# Antibody Fv variants against a Spongiibacter STAS/SEC14 domain-containing protein

Target sequence: MNYRPHGEHKLHCDDDIITAELLGTWNAEAAEHYGRDLRAHIRRLNGRPWARIIDLRSYELHTPEVIEMGKQFAAWAADNGCAFHCYIYSNALQRDTVKAMFEDISQARDEATTMEEAVEKCRRALARAAKASGDLQRR

Starting Fv, with heavy (HC) and light (LC) chains each numbered sequentially: VH: QVQLQQSGAELVRPGASVTLSCKASGYSLNDLSIHWVKQTPVHGLEWIGTILPAYNDTAYNQKFKGKAILTAGKSSSTAYMELRSLTSEDSAVYYCTGSRDHLDYWGQGTLVTVSA VL: DVVMTQTPLSLPVSLGDQASISCRSSQSLARLILYNNLHWYLQKPGQSPNLLIYKVSNRASGVPDRFSGSGSGTDFTLKISRVEAEDLGVYFCSQLLVERLTFGGGTKLEIK

Predicted structure:
């Protein structure tokens, strides 16, 4: 059975901060499209540390496969230059989705209520990562 | 515990194609990045390409673009590499290797011999 | 593309010697050190490569403490404090970044 994508994403890249707005109800096909688009941007960073903002305020429901794919991506991102994850959500279902996806991830994350707060948290995390790299060089 | 089992040795003629397989057990294929590596005495270890099976997404070394095609069967827990238009320079041992962040698991290697 | 250059290509030793193997990257990995993407592998004769050291300095499970890794930026070192017969083989450094791999050319550790 051929399922069409449900749900949409909008990506915005501001240098080393990648913002994703996730909208609607998602299936595996939507998650595949999102993951490929996002990874294309990450490859262009060519190993530079980056942070991501995931705006879930228009996100509704998902099939079970989407959670598993989200876990896979979060684990991959942590090992491929992601210094920080920041989630924006407005309800308990969205928060539970984030909790489920991050059960196995060891990277720094936080939540925010506005885009401005999320950007500020990402900038601080990236600055901390750059300082840590400088400190390791002096060893 | 985690194993990557590769298909057996291949003896093929120049100009033919061959498909090598790499079956994961003890771990879900969808949890791994699967990398393919060529080894020869002259060039050592060369990265061919990587597949992320969960997203059916690939990245290739430019040297091997068009030579190698990476795919994965999610239900069979198997990654595949097709090598096209074989020449004697494609004679090598080919490894699959899988990891989340470093290459923890290596297949046993598949010898490909291209001979007239 | 990052190029990894290993020296020496061949390292003759006597059992019990200290050994040191160098890996130099064509680009600084210092800004990437947070992600610890430089690894070392040992390939014994007739075997697949096996992970020895990951993320510059962390020993893989089962690797003896006579192996240590260090370095940052462009210069990385693998040291063996007291070489044993089971340590002989070819050592490779590698860098894995966003699914791109590069390998050093290898260093053959062999008996004098």

All structures and binding outcomes here were predicted by computation, not measured.

## 1. HC Asp57→Tyr / LC Glu99→Gln

HC Asp57, in CDR-H2, formed salt bridges with target Arg39 and Arg43 and lay against Arg36. LC Glu99, in CDR-L3, also paired with Arg43 and touched target Trp76. The predicted effect was strongly negative, and the starting design remained the parent. No reliable binding mode emerged. Removing both acids from an arginine-rich helix was the likely cause, though their shares could not be separated.

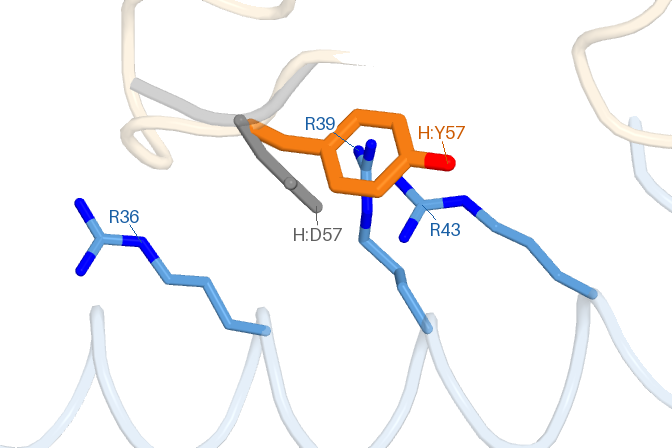
HC Asp57→Tyr on the parent's pose near target Arg36, Arg39 and Arg43, with the old side chain gray, the new one orange and target residues blue. Dashes in these pictures mark polar contacts in a single prediction; the discussion ignores those that don't recur across predictions.

## 2. HC Tyr55→Phe / LC Leu97→Val

HC Tyr55, in CDR-H2, sat against target Ala31, Glu32, Gly35, Met69 and Phe73, hydrogen-bonding to the Met69 backbone and, through its own backbone, to Arg36. LC Leu97, in CDR-L3, rested on target Gly47. The pair was predicted to be beneficial, and this mutant became the parent. Phe55 kept the Arg36 bond and contacted Arg39, Met69 and Phe73, while Val97 only grazed Asn46 and Gly47. A ring without a hydroxyl may have suited the partly nonpolar site, but neither swap was tested alone.

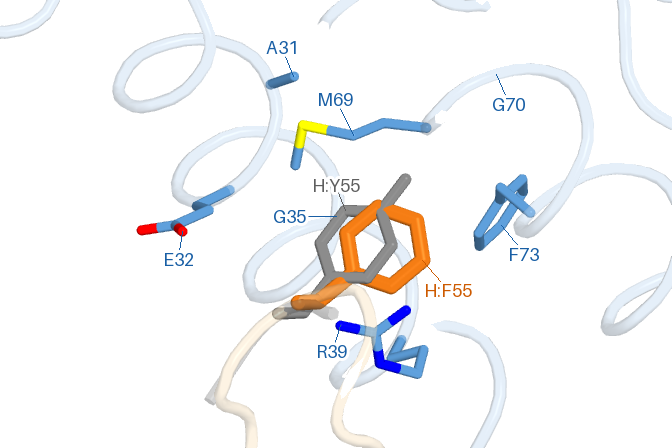
HC Tyr55→Phe among target Ala31, Glu32, Gly35, Arg39, Met69 and Phe73.

## 3. HC Leu52→Phe

HC Leu52, in CDR-H2, leaned on target Arg39 and Trp76. The swap was expected to hurt, so leucine stayed. Phe52 kept only Trp76. HC Phe55 gained packing and LC Glu99 paired with Arg39, but HC Asp57 lost its Arg43 salt bridge and LC Val98 left Trp76. The larger ring probably disturbed its neighbors.

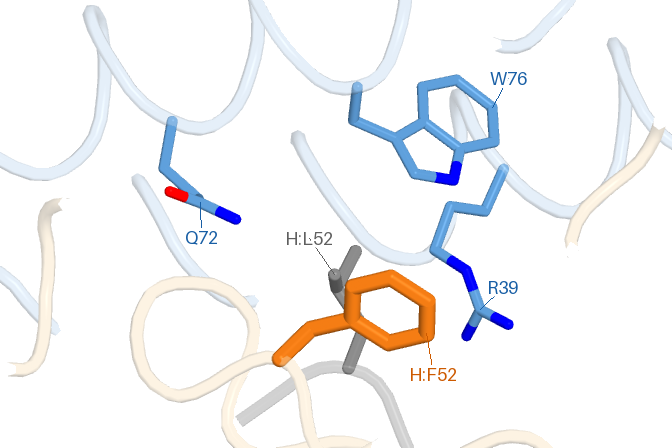
HC Leu52→Phe with target Arg39, Gln72 and Trp76.

## 4. LC Val98→Ala

In CDR-L3, LC Val98 nestled against target Ile42, Arg43 and Trp76. Shortening it had a negative predicted effect, and the parent was kept. Ala98 touched only Asn46, and HC Asp31 came close to the like-charged target Glu68. A methyl group was probably too small to cover the nonpolar surface that valine had reached.

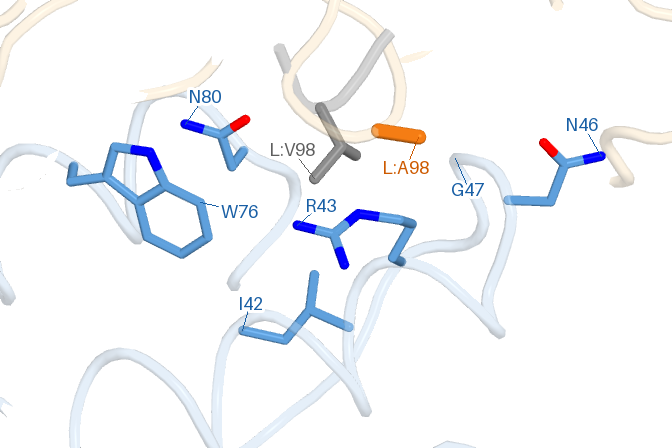
LC Val98→Ala near target Ile42, Arg43, Asn46 and Trp76.

## 5. HC Asp57→Glu

HC Asp57 still lay along target Arg36 and paired with Arg39 and Arg43. Its replacement was predicted to be highly deleterious and was dropped. The model could not place the mutant with confidence, although the charge was unchanged. This suggested that side-chain length mattered too, with one extra methylene perhaps misplacing the carboxylate.

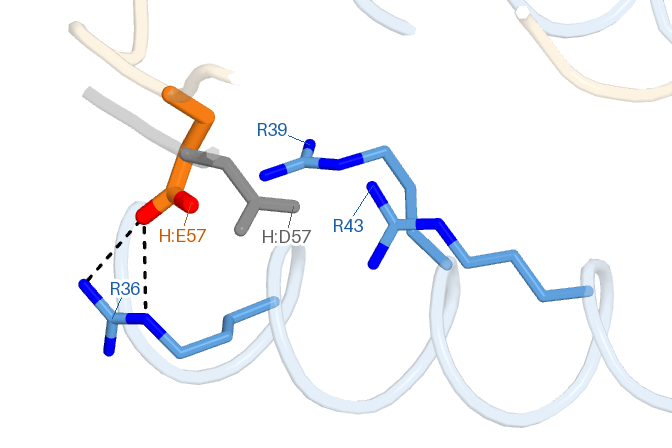
HC Asp57→Glu beside target Arg36, Arg39 and Arg43.

## 6. HC Phe55→Glu / LC Arg31→Trp

HC Phe55 contacted target Arg39, Met69 and Phe73, with a backbone bond to Arg36. LC Arg31, in CDR-L1, merely brushed target Arg48 and Gln137. Together the swaps were expected to hurt badly, and neither was kept. The complex had no dependable geometry. Putting a charge against Met69 and Phe73 was a plausible cause, but the bulky tryptophan may have contributed.

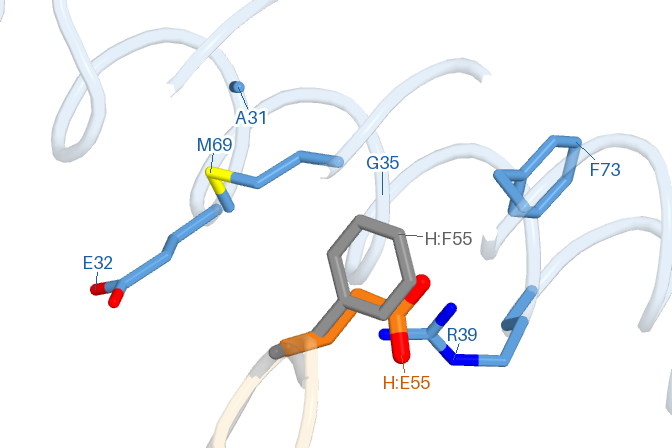
HC Phe55→Glu on the parent's pose, with target Glu32, Arg39, Met69 and Phe73.

## 7. LC Val97→Arg

LC Val97 made only glancing contact with target Asn46 and Gly47. With arginine, the predicted effect was negative, so valine remained. Arg97 pressed against both loop residues and hydrogen-bonded to Asn46, so the contacts did not explain the result. An added positive charge may have been unwelcome near this basic part of the target.

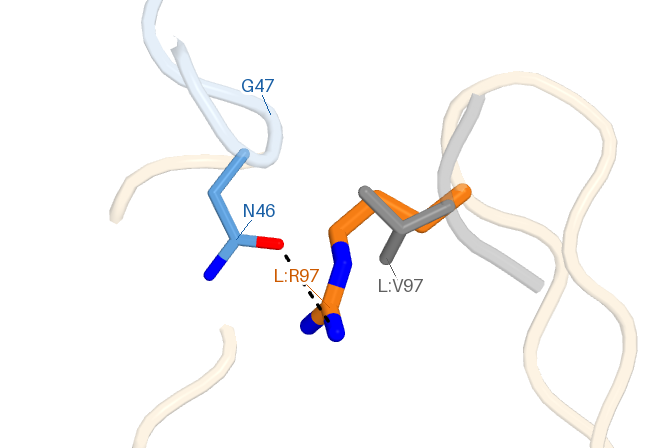
LC Val97→Arg beside target Asn46 and Gly47.

## 8. LC Glu99→Ile

In this parent, LC Glu99 lay against target Trp76 and hydrogen-bonded to it. The swap was predicted to be severely deleterious and was discarded. No trustworthy complex resulted. Like the earlier glutamine, isoleucine lacked a negative charge, which suggested that an acid was needed near target Arg43.

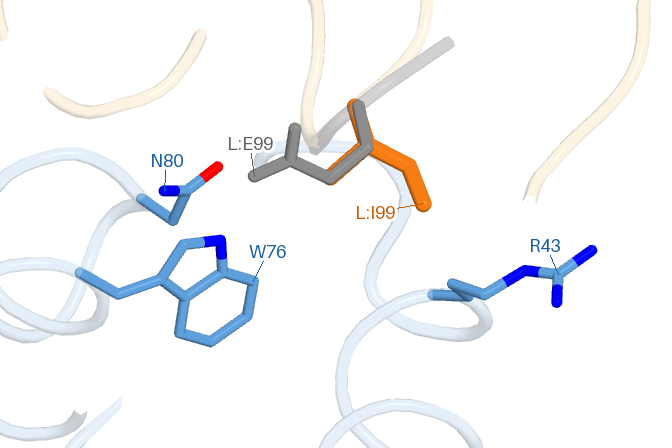
LC Glu99→Ile near target Arg43, Trp76 and Asn80.

## 9. HC Asp31→Leu / HC Asp101→Tyr

HC Asp31, in CDR-H1, scarcely reached target Gln72. HC Asp101, in CDR-H3, sat against target Asp79, another acid. The pair was expected to help greatly, and the mutant became the parent.

Leu31 settled on target Glu68 and Lys71, and HC Ser28 and Asn30 gained hydrogen bonds to Glu68. Tyr101 covered target Ala78, Ile105 and Ser106, bonding to the Ser106 backbone and, through its own backbone, to Asp79. LC Val98 lost contact with Arg43 and Trp76. Trading charge repulsion for packing probably drove the gain, though neither swap could be credited alone.

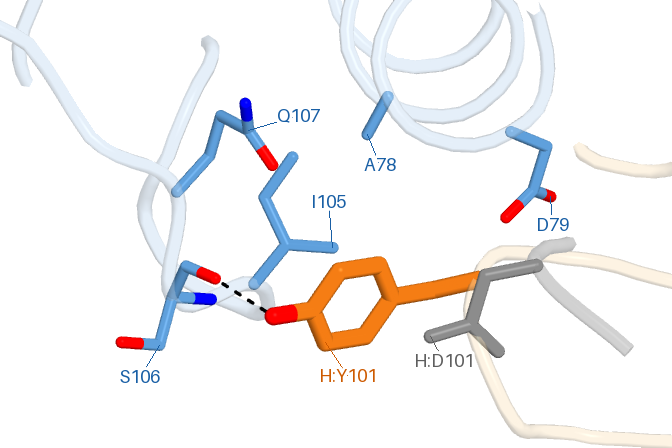
HC Asp101→Tyr, with the old binder laid onto the new pose, near target Ala78, Asp79, Ile105 and Ser106.

## 10. HC Asp57→Tyr / LC Ile33→Met

HC Asp57 now rested on target Arg39 and formed a salt bridge with it. LC Ile33, in CDR-L1, skimmed target Gly47 and Ser133. The predicted effect was sharply negative, leaving the parent in place. The mutant's position on the target was uncertain. Every replacement of Asp57 had ended this way, making it the likelier cause, although Met33 was not tested separately.

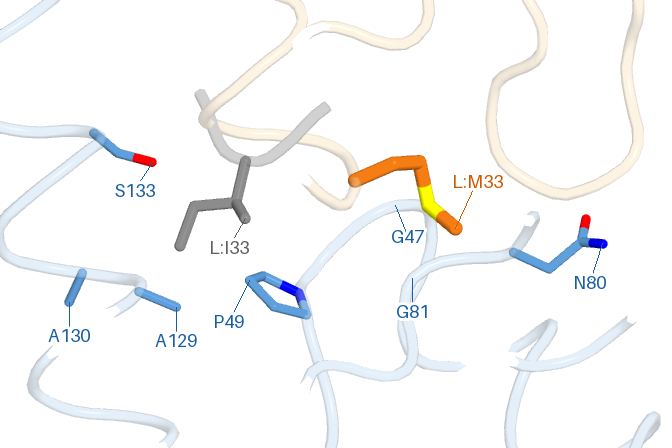
LC Ile33→Met on the parent's pose, near target Gly47, Pro49, Ala129 and Ser133.

## 11. LC Tyr35→Val / LC Val97→Thr

LC Tyr35, in CDR-L1, lay on target Ala83, and LC Val97 just reached target Gly47. These swaps were predicted to be deleterious and were not carried forward. Neither new residue held a consistent target contact, though HC Ala54 gained one with Gln72 and LC Glu99 bonded to Trp76. Valine probably lacked the tyrosine's reach, but the threonine's part was unresolved.

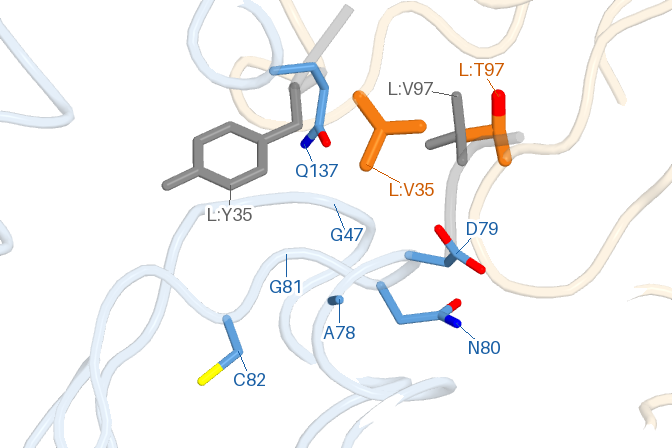
LC Tyr35→Val / LC Val97→Thr with target Gly47, Asp79, Asn80 and Gly81.

## 12. HC Arg100→Tyr

HC Arg100, in CDR-H3, stretched over target Lys71 and Ala75, bonded to the Lys71 backbone and formed a salt bridge with Asp104. Tyrosine had a positive predicted effect, and this mutant became the parent. It kept the Lys71 and Ala75 packing, hydrogen-bonded to Asp104 and also covered Asp104 and Ile105. The ring likely buried more surface while removing a positive charge beside Lys71. Elsewhere, HC Asn30 gained a bond to target Glu65, while HC Phe55 left Phe73 and HC Asp57 left Arg39.

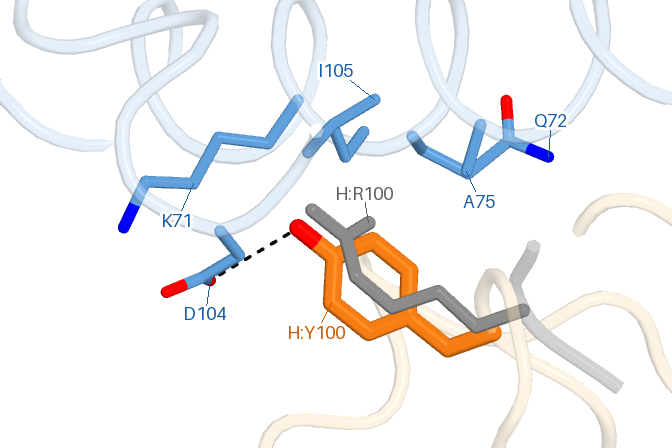
HC Arg100→Tyr among target Lys71, Ala75, Asp104 and Ile105.

## 13. HC Tyr100→Asp / LC Leu32→Tyr

HC Tyr100 spanned target Lys71, Ala75, Asp104 and Ile105, whereas LC Leu32, in CDR-L1, had no stable target contact. The combination was expected to hurt considerably, so the parent stood. Asp100 only grazed Ala75, and Tyr32 brushed Asn46 and Gly47. CDR-H1 also lost contacts with target Glu65 and Glu68. The missing ring and a new acid near Asp104 probably mattered most, though neither swap was isolated.

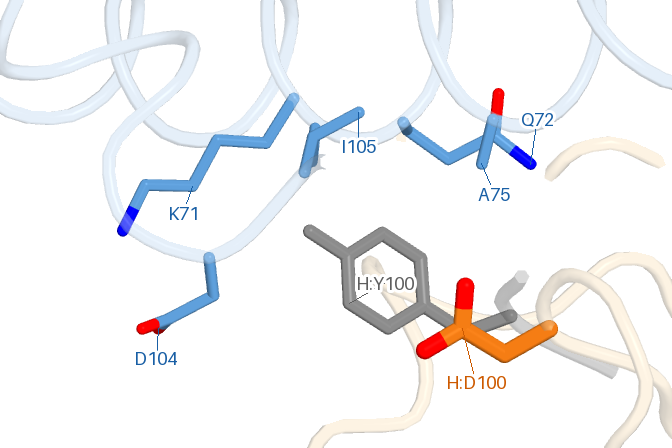
HC Tyr100→Asp with target Lys71, Ala75, Asp104 and Ile105.

## 14. HC Phe55→Gln

HC Phe55 sat among target Ala31, Glu32, Gly35, Arg39, Met69 and Gln72. The predicted effect of glutamine was strongly negative, and phenylalanine was retained. The model found no convincing arrangement of the complex. Since tyrosine and phenylalanine had both supported one, while the glutamate and glutamine mutants had not, this site appeared to need a ring.

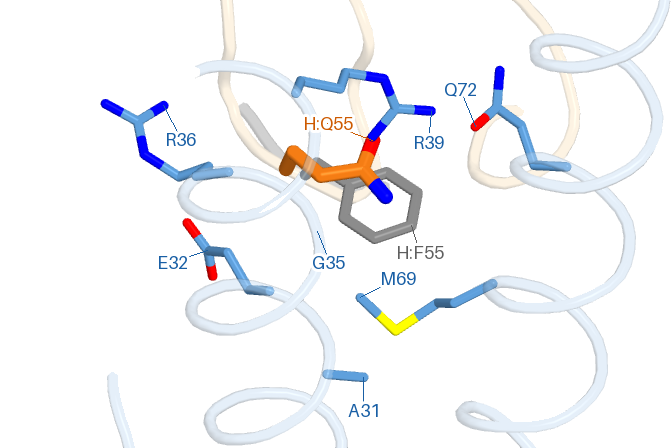
HC Phe55→Gln on the parent's pose, among target Ala31, Glu32, Gly35, Arg39, Met69 and Gln72.

## 15. LC Ile33→Val

LC Ile33 now touched target Leu136. The swap was predicted to be neutral, and the parent was kept. Val33 contacted Ala132, Ser133 and Leu136 and made a backbone hydrogen bond to Ser133, while LC Val98 lost Asn46. Either branched side chain seemed adequate against this helix.

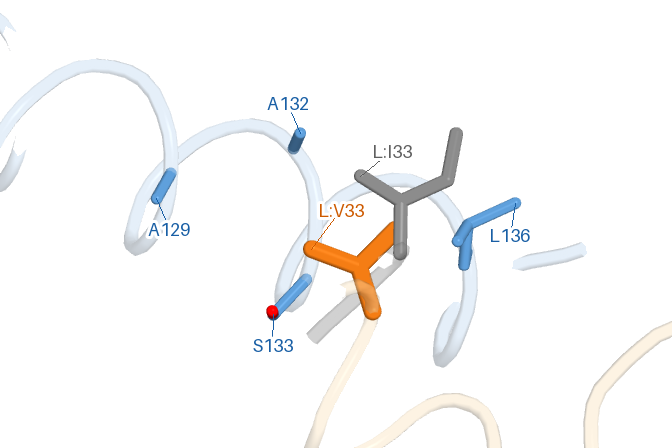
LC Ile33→Val near target Ala129, Ala132, Ser133 and Leu136.

## Final design

The best design was mutant 12, carrying HC Asp31→Leu / HC Tyr55→Phe / HC Arg100→Tyr / HC Asp101→Tyr / LC Leu97→Val. It was predicted to be far better than the start, with a confidently modelled interface.

Final sequence: VH: QVQLQQSGAELVRPGASVTLSCKASGYSLNLLSIHWVKQTPVHGLEWIGTILPAFNDTAYNQKFKGKAILTAGKSSSTAYMELRSLTSEDSAVYYCTGSYYHLDYWGQGTLVTVSA VL: DVVMTQTPLSLPVSLGDQASISCRSSQSLARLILYNNLHWYLQKPGQSPNLLIYKVSNRASGVPDRFSGSGSGTDFTLKISRVEAEDLGVYFCSQLVVERLTFGGGTKLEIK

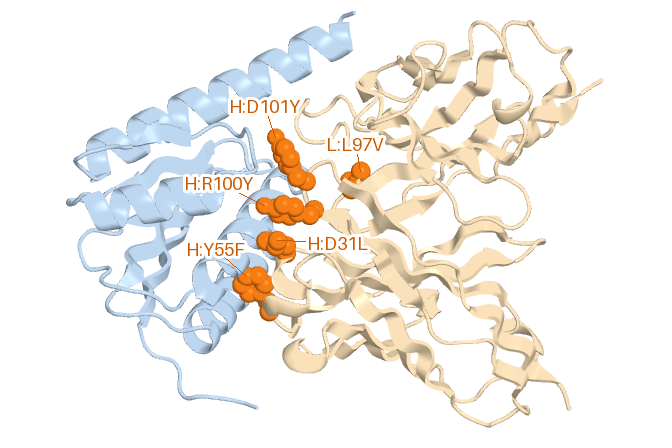
The final complex, with the target pale blue, the binder pale orange and side chains that differ from the start as orange spheres.

## What the target wanted

The predictions favored acids facing the target's arginine-rich helix, specifically aspartate at HC 57 and glutamate at LC 99, both finally paired with Arg43. They also favored aromatic rings, with HC Phe55 between the target helices bearing Gly35 and Met69, and HC Tyr100 and Tyr101 around target Ile105.

Medium-sized aliphatic residues suited the supporting positions: HC Leu31 against target Glu68 and Lys71, HC Leu52 against Trp76, and LC Val98 by Asn46. LC Tyr35 was best retained, on the evidence of one paired swap, while LC 33 accepted isoleucine or valine.

The predictions argued against replacing HC Asp57 even with glutamate, neutralizing LC 99, losing the ring at HC 55, enlarging HC 52, shrinking LC 98 or putting arginine at LC 97. Designs also fared better without binder acids near target Glu68, Asp79 and Asp104.